The target is a ribosomal protein L7Ae/L30e/S12e/Gadd45 domain-containing protein from a Clostridiales bacterium.

Target sequence: MLKNRKEKEIKKEKFVLEIDEIAKKKYLNLLGFAARSGKISYGEEDILNGIEKGKIALTLIAKDMSKKSKDRVEKKIINVYENLNYSRNTSKRKISQDIKVIIVGTKEENSSAVGKINKPIIGIKDRNLAKGIIKSILEEIDGE

Starting minibinder: EDIYTIYANIALKLAQKKRNSKKAKSLLRMASRVIKEFGDPDSEAYKKLAREVAKEYKKVASQ

Co-folded model of the target and the binder:
Amino acid sequence: MLKNRKEKEIKKEKFVLEIDEIAKKKYLNLLGFAARSGKISYGEEDILNGIEKGKIALTLIAKDMSKKSKDRVEKKIINVYENLNYSRNTSKRKISQDIKVIIVGTKEENSSAVGKINKPIIGIKDRNLAKGIIKSILEEIDGE
Amino acid sequence: EDIYTIYANIALKLAQKKRNSKKAKSLLRMASRVIKEFGDPDSEAYKKLAREVAKEYKKVASQ
């Protein structure tokens, strides 16, 4: 039990980045574009299924999601990644290699950007849009 | 620039800003694992990022 708990904690750190405060939050404009382009997945179940099928390039989690809910979702995402990698170590597919999770923004900010309400978790279905979003975040962190 | 390089670079930049060495080391371990599991070992961009992560880890560990 203690050994398994330690192993899960190490794997959890592997895939989740929590973004400290960023001022301009330019990524929100890109979220709006992704939503208008039909490249957003909503809801925990649909996002987890999309990750398993290699259809999610990036998952955003709101910073103000409850700690209990955030931990549960993060654990589920990590478990999907680990199950896919274990099953596919024979190199047939590399879909699980696209699991990336960033904790950024508030539920209100992220939901508003995509023209929705109460969307604490947002999945990005397009790899180029996902790259643009995290590049925008990197530029704000680097540019302080 | 590929998405894994950007993702690992975010982890590196966040680690450089942390005052808490335990949190900084955790981020650097994540960056290292992303590079190792998803990086192209023959890519100069990945080799450079791997060296930067290792350098930062040594700096944090010596504090």

All structures and outcomes here are computed, with changes in binding judged by a predicted interface score and never by experiment.

## Positions 3, 6, 9 and 27

What follows from changing the binder's isoleucine 3 to leucine, isoleucine 6 to methionine, asparagine 9 to glutamate and leucine 27 to phenylalanine?

The variant is far inferior by the score to the starting design, which remains the template, and has no reliable pose. In the template, the first helix lays Ile3 and Ile6 against target Lys131 and Ile134, and Asn9 against target Leu138, while Leu27 in the second helix only grazes target Leu17. The fit may depend on side-chain shape as well as hydrophobicity.

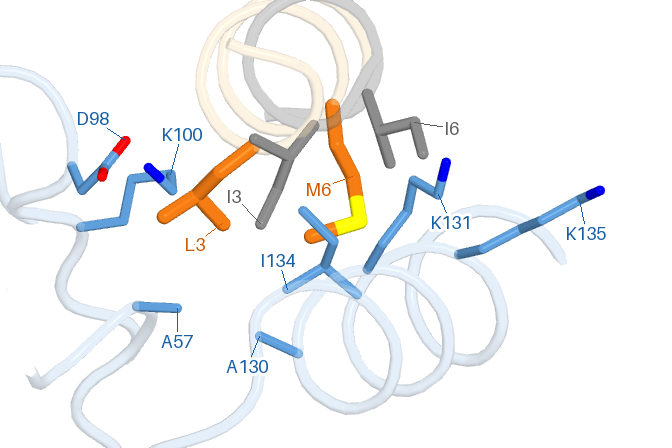
Isoleucine 3 to leucine and isoleucine 6 to methionine are overlaid on the template's pose near target Lys131 and Ile134, with old side chains gray, new ones orange and target residues blue. Throughout, dashed lines are the polar contacts of just the one model drawn; only those that persist from model to model count as bonds in the text.

## Positions 1, 3, 17 and 30

How does the binder fare with glutamate 1 to lysine, isoleucine 3 to lysine, lysine 17 to glutamine and methionine 30 to aspartate?

By the score it is greatly inferior, and its placement is uncertain. The new lysines would add positive charge near target Lys131. Gln17, in the first helix, cannot keep the salt bridge to target Glu144, and Asp30, in the second, puts an acid where methionine lay against target Val16 and Leu17. Any of these could be costly.

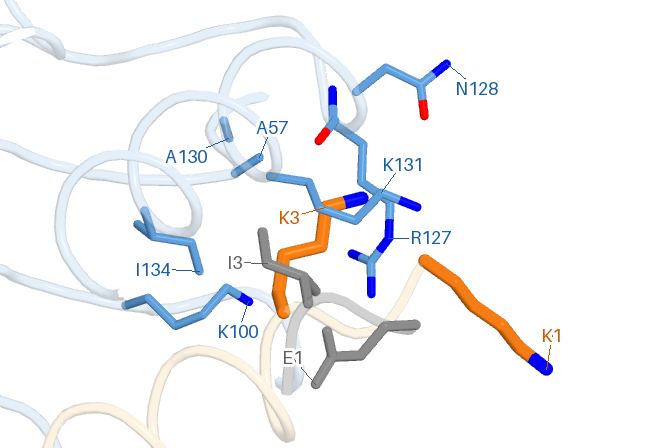
Isoleucine 3 to lysine and glutamate 1 to lysine are overlaid on the template's pose near target Lys100 and Lys131.

## Positions 3 and 17

What about isoleucine 3 to phenylalanine with lysine 17 to alanine?

This pair is much inferior by the score and yields no dependable pose. A ring may fit poorly where Ile3 sits among target Lys100, Ala130, Lys131 and Ile134. At the helix's other end, alanine lacks the reach and charge with which Lys17 meets target Ile141 and Glu144.

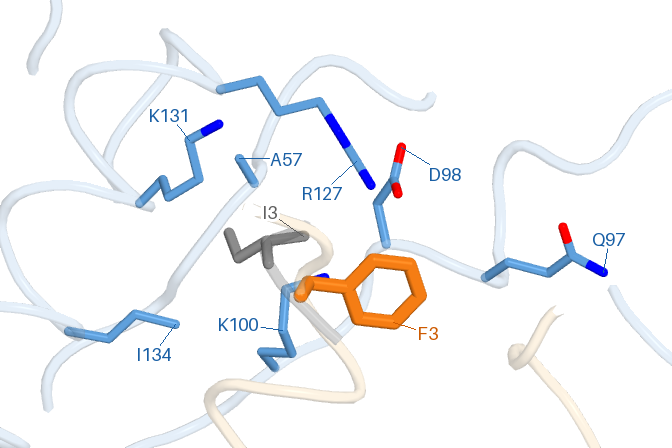
Isoleucine 3 to phenylalanine is overlaid on the template's pose near target Lys100 and Ile134.

## Positions 14 and 37

What comes of leucine 14 to lysine and glutamate 37 to aspartate?

The score rates the variant far inferior, and the complex cannot be placed with confidence. Lysine brings charge where the first helix's Leu14 rests on hydrophobic target Ile141, which may be unfavorable. In the second helix, the shorter aspartate might miss Glu37's hydrogen bond to target Tyr81.

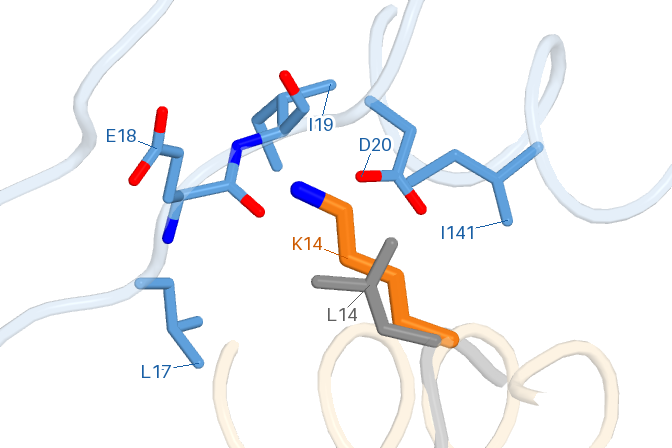
Leucine 14 to lysine is overlaid on the template's pose near target Leu17, Ile19 and Ile141.

## Positions 13, 14 and 30

How do lysine 13 to proline, leucine 14 to phenylalanine and methionine 30 to phenylalanine work together?

They are inferior by a wide margin on the score, leaving the pose unsettled. Proline cannot keep Lys13's salt bridge to target Asp142 and is likely to distort the first helix. The rings may also crowd target Ile141 and Leu17.

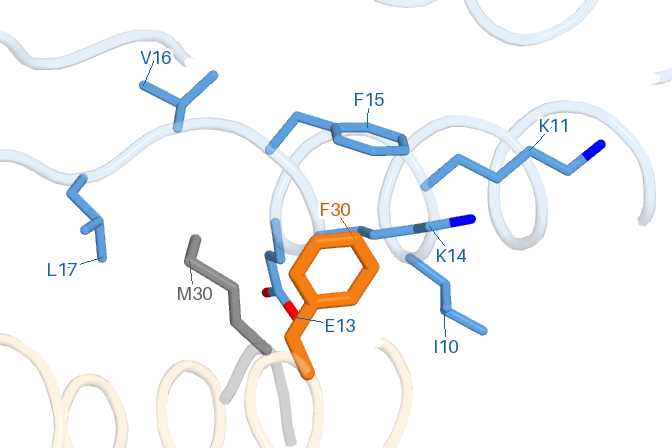
Methionine 30 to phenylalanine is overlaid on the template's pose near target Val16 and Leu17.

## Positions 3, 6, 29 and 34

What happens with isoleucine 3 to tryptophan, isoleucine 6 to glutamate, arginine 29 to lysine and valine 34 to isoleucine?

This variant is far inferior by the score. Trp3 loses target Ala130, and Glu6 keeps only target Lys135, giving up Lys131, Ile134 and Leu138. In the second helix, Ile34 gains target Phe15, but Lys29 drops the salt bridge to target Glu13, and Ser26 loses its hydrogen bond there. Reduced hydrophobic packing is one plausible cause.

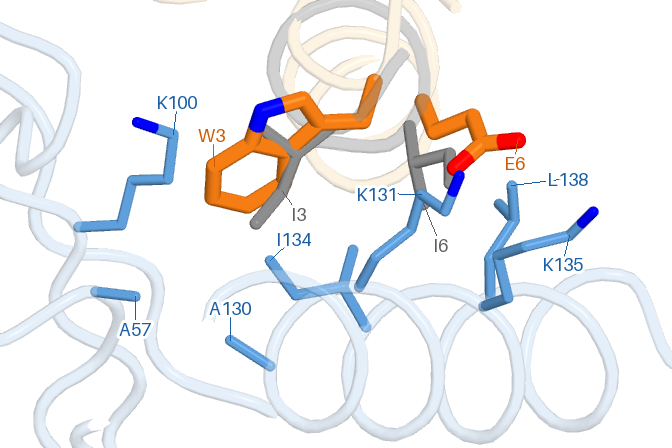
Isoleucine 3 to tryptophan and isoleucine 6 to glutamate are shown near target Lys131, Ile134 and Lys135.

## Positions 7, 13, 34 and 37

What is the effect of tyrosine 7 to valine, lysine 13 to histidine, valine 34 to glutamine and glutamate 37 to tryptophan?

The result is greatly inferior by the score, with no trustworthy pose. From the first helix, Tyr7 hydrogen-bonds to the backbone of target Phe15 and Val101 and lies against Leu17, Lys100 and Ile102. Valine has neither its hydroxyl nor its reach, making it a likely contributor. Mostly neutral histidine would also pair less well with target Asp142.

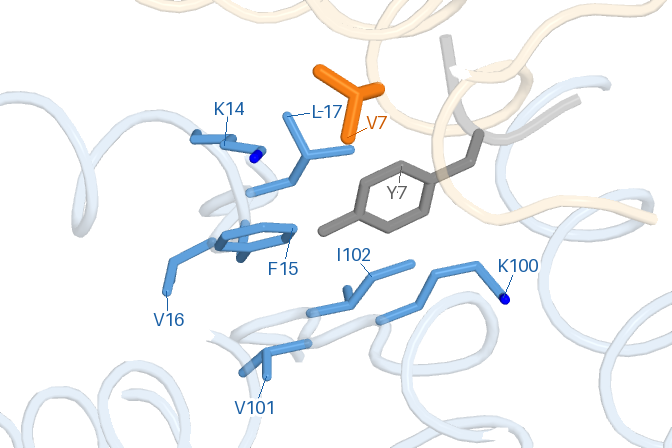
Tyrosine 7 to valine is overlaid on the template's pose near target Phe15, Leu17 and Val101.

## Positions 37 and 56

Where do glutamate 37 to asparagine and glutamate 56 to threonine leave the design?

It is superior by the score, and this variant becomes the template. Asn37 gives up the hydrogen bond to target Tyr81 and just brushes Ile95, so that bond appears dispensable. Position 56, in the third helix, has no lasting target contact before or after. Both replacements remove negative charge, but the contacts do not explain the gain.

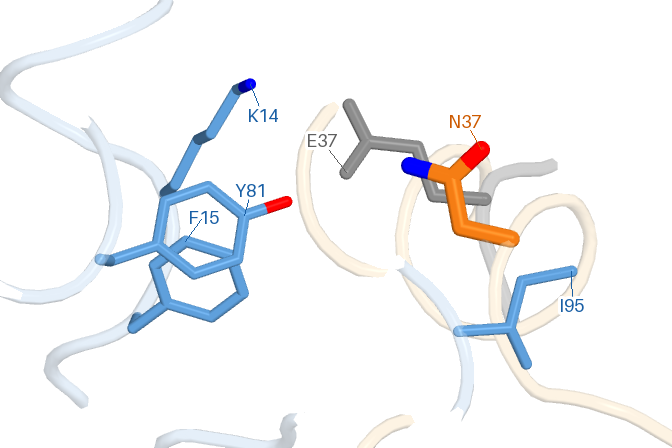
Glutamate 37 to asparagine is shown near target Tyr81 and Ile95.

## Positions 6, 11, 14 and 27

What do isoleucine 6 to methionine, alanine 11 to glutamate, leucine 14 to isoleucine and leucine 27 to phenylalanine bring?

By the score the variant is far inferior to the new template, and its pose is unreliable. The first helix's Ala11 and Leu14 both touch target Leu17. Glutamate would press a larger, charged group against that hydrophobic residue, though the accompanying shape changes could matter too.

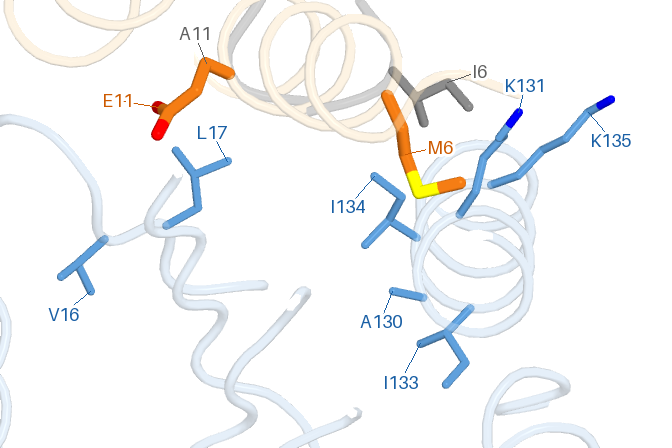
Isoleucine 6 to methionine and alanine 11 to glutamate are overlaid on the template's pose near target Leu17 and Ile134.

## Positions 10, 11 and 13

How does the first helix take isoleucine 10 to alanine, alanine 11 to glutamate and lysine 13 to leucine?

The variant proves much inferior by the score, with no clear docking position. Ile10 spans target Leu17, Ile134 and Leu138, so alanine would probably leave a cavity. Glu11 again puts charge beside target Leu17, and Leu13 cannot form the salt bridge to target Asp142.

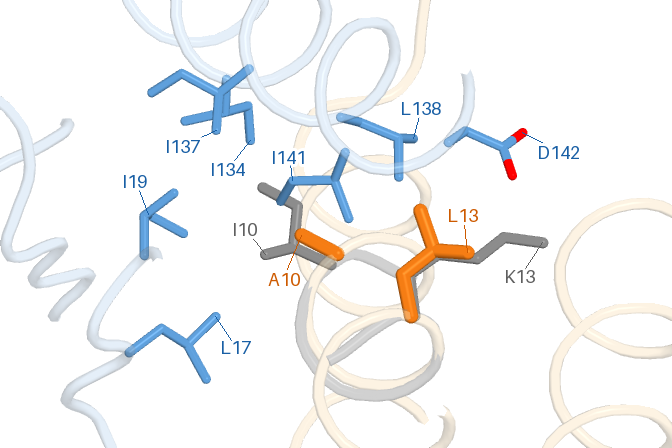
Isoleucine 10 to alanine and lysine 13 to leucine are overlaid on the template's pose near target Ile134, Leu138 and Asp142.

## Positions 4, 7, 13 and 38

What results from tyrosine 4 to isoleucine, tyrosine 7 to arginine, lysine 13 to arginine and phenylalanine 38 to tyrosine?

The score ranks this set far inferior, and no pose is convincing. Ile4 cannot keep tyrosine's hydrogen bond to target Asp98, and Arg7 puts positive charge where a ring lay beside target Lys100 and Ile102. These look more disruptive than Arg13, which keeps its charge, or Tyr38, which keeps the ring that touched target Ile95.

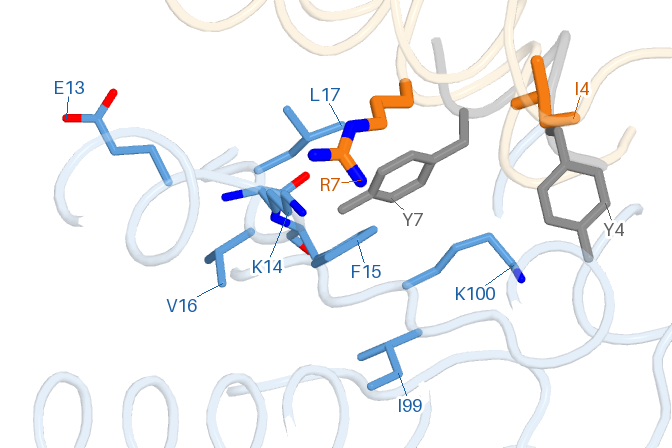
Tyrosine 7 to arginine and tyrosine 4 to isoleucine are overlaid on the template's pose near target Leu17 and Lys100.

## Positions 6, 17, 22 and 33

What about isoleucine 6 to leucine, lysine 17 to arginine, lysine 22 to aspartate and arginine 33 to glutamine?

This combination is superior by the score and is carried forward as the template. Leu6 keeps target Lys131 and Lys135 but leaves Ile134 and Leu138, while the binder's Ile10 gains target Ile137. Arg17 still rests on target Ile141, without lysine's backbone hydrogen bond. Positions 22 and 33, in the second helix, have little or no target contact. A subtle resettling of the first helix may help, but no single replacement can be credited.

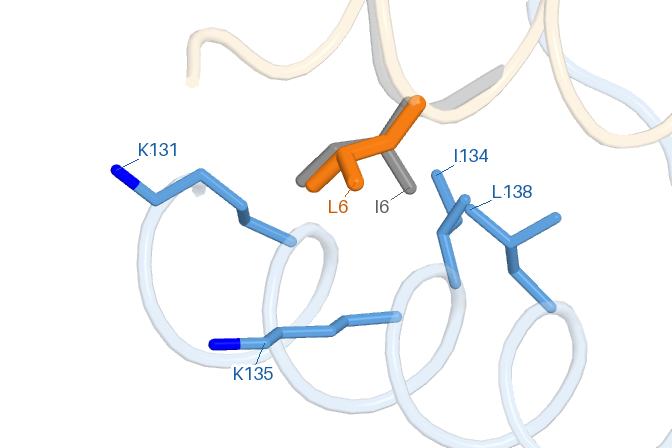
Isoleucine 6 to leucine is shown near target Lys131, Ile134, Lys135 and Leu138.

## Positions 2 and 26

What follows from aspartate 2 to tyrosine and serine 26 to glutamine?

The variant is greatly inferior by the score. Tyr2, in the opening loop, loses aspartate's faint contact with target Lys131. Gln26, in the second helix, touches target Glu13 without serine's hydrogen bond. Binder Ile3 and Tyr7 both lose target Lys100, and Ile3 also loses Ala130. Although Tyr7 gains target Ile99 and Met30 gains target Glu13, the pattern suggests a less favorable seating.

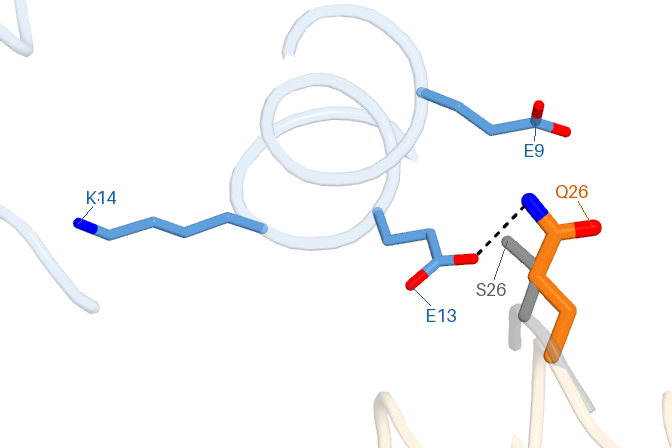
Serine 26 to glutamine is shown near target Glu13 and Lys14.

## Positions 1, 4, 6 and 25

How do glutamate 1 to leucine, tyrosine 4 to glycine, leucine 6 to phenylalanine and lysine 25 to tyrosine fare?

Together they are far inferior by the score, and the pose is in doubt. Glycine removes the ring that lay on target Asp98 and may loosen the first helix, while Phe6 may crowd target Lys131 and Lys135. Positions 1 and 25 had little or no target contact to lose.

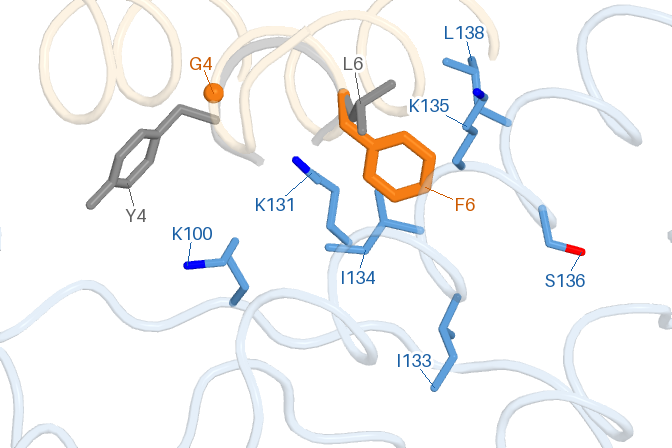
Leucine 6 to phenylalanine and tyrosine 4 to glycine are overlaid on the template's pose near target Lys100, Lys131 and Lys135.

## Positions 18, 20 and 34

What comes of lysine 18 to glutamate, asparagine 20 to aspartate and valine 34 to isoleucine?

By the score this variant is superior, so it becomes the template. None of the new residues, in the loop after the first helix or in the second helix, steadily touches the target. Salt bridges from binder position 18 to target Asp20 and from Arg29 to target Glu13 disappear, while Tyr7 gains target Ile134. That packing may help, but the contacts leave the gain largely unexplained.

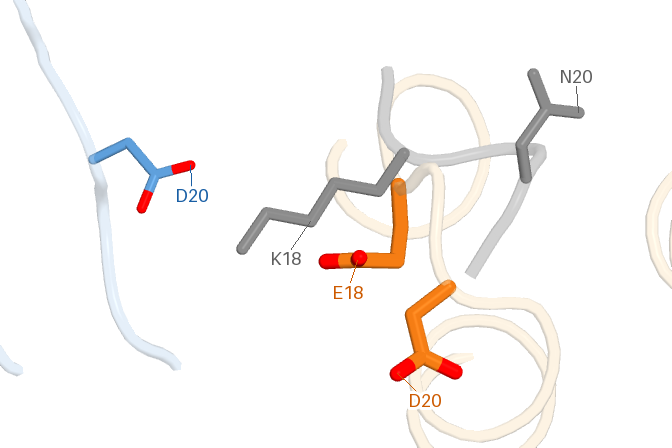
The binder's lysine 18 to glutamate and asparagine 20 to aspartate are shown with target Asp20.

## Positions 10 and 14

What happens with isoleucine 10 to methionine and leucine 14 to tyrosine?

The pair is much inferior by the score. Met10 gains target Ile19 but loses Leu138. Tyr14 leaves target Leu17, reaches Ile141 and hydrogen-bonds to the backbone of target Asp20. Elsewhere, hydrogen bonds from Tyr4 to target Arg127 and from Ser26 to target Glu13 vanish. The longer side chains may shift the binder at a cost their new contacts cannot repay.

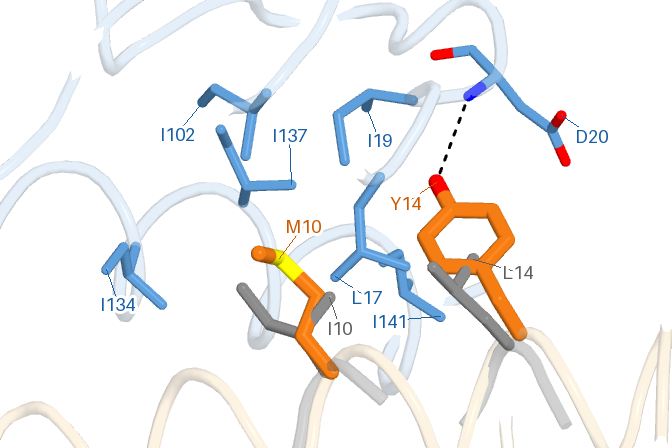
Isoleucine 10 to methionine and leucine 14 to tyrosine are shown near target Leu17, Ile19 and Asp20.

## The resulting design

The best design carries Leu6, Arg17, Glu18, Asp20, Asp22, Gln33, Ile34, Asn37 and Thr56. It is far superior to the start by the score, and its interface is predicted with confidence.

Final sequence: EDIYTLYANIALKLAQRERDSDKAKSLLRMASQIIKNFGDPDSEAYKKLAREVAKTYKKVASQ

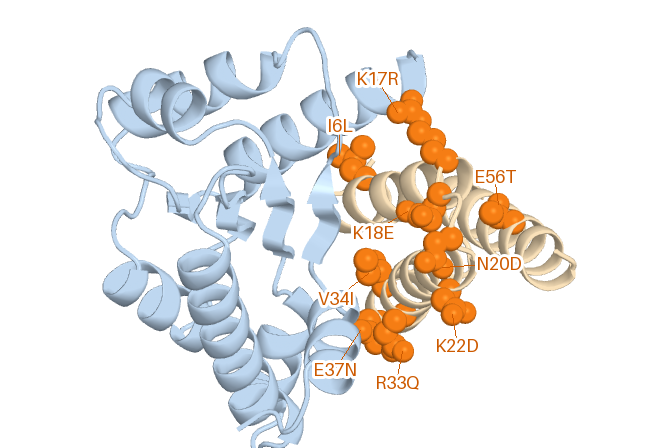
The whole final complex is shown with the target pale blue, the binder pale orange and side chains that differ from the start as orange spheres.

## What the target wants

The predictions favor a first helix with closely fitted aliphatic side chains: Ile3 against target Ala130 and Ile134, Leu6 along Lys131 and Lys135, Ile10 among Leu17, Ile134, Ile137 and Leu138, and Leu14 on Leu17 and Ile19. They favor tyrosines that both pack and hydrogen-bond, Tyr4 to target Asp98 and Arg127, and Tyr7 to the backbone of target Phe15 and Val101. Basic Lys13 and Arg17 suit target Asp142 and Glu144. From the second helix, small polar Ser26 meets target Glu13, and flexible Met30 covers target Phe15 and Leu17.

The predictions argue against added charge or aromatic bulk at binder positions 3, 6, 14 and 30, an acid at 11, resizing Ile10, and removing either tyrosine. Gains come mostly with replacements at the edge of the interface or away from it, even when peripheral salt bridges are lost. Every variant combines replacements, so these preferences for individual positions remain inferences.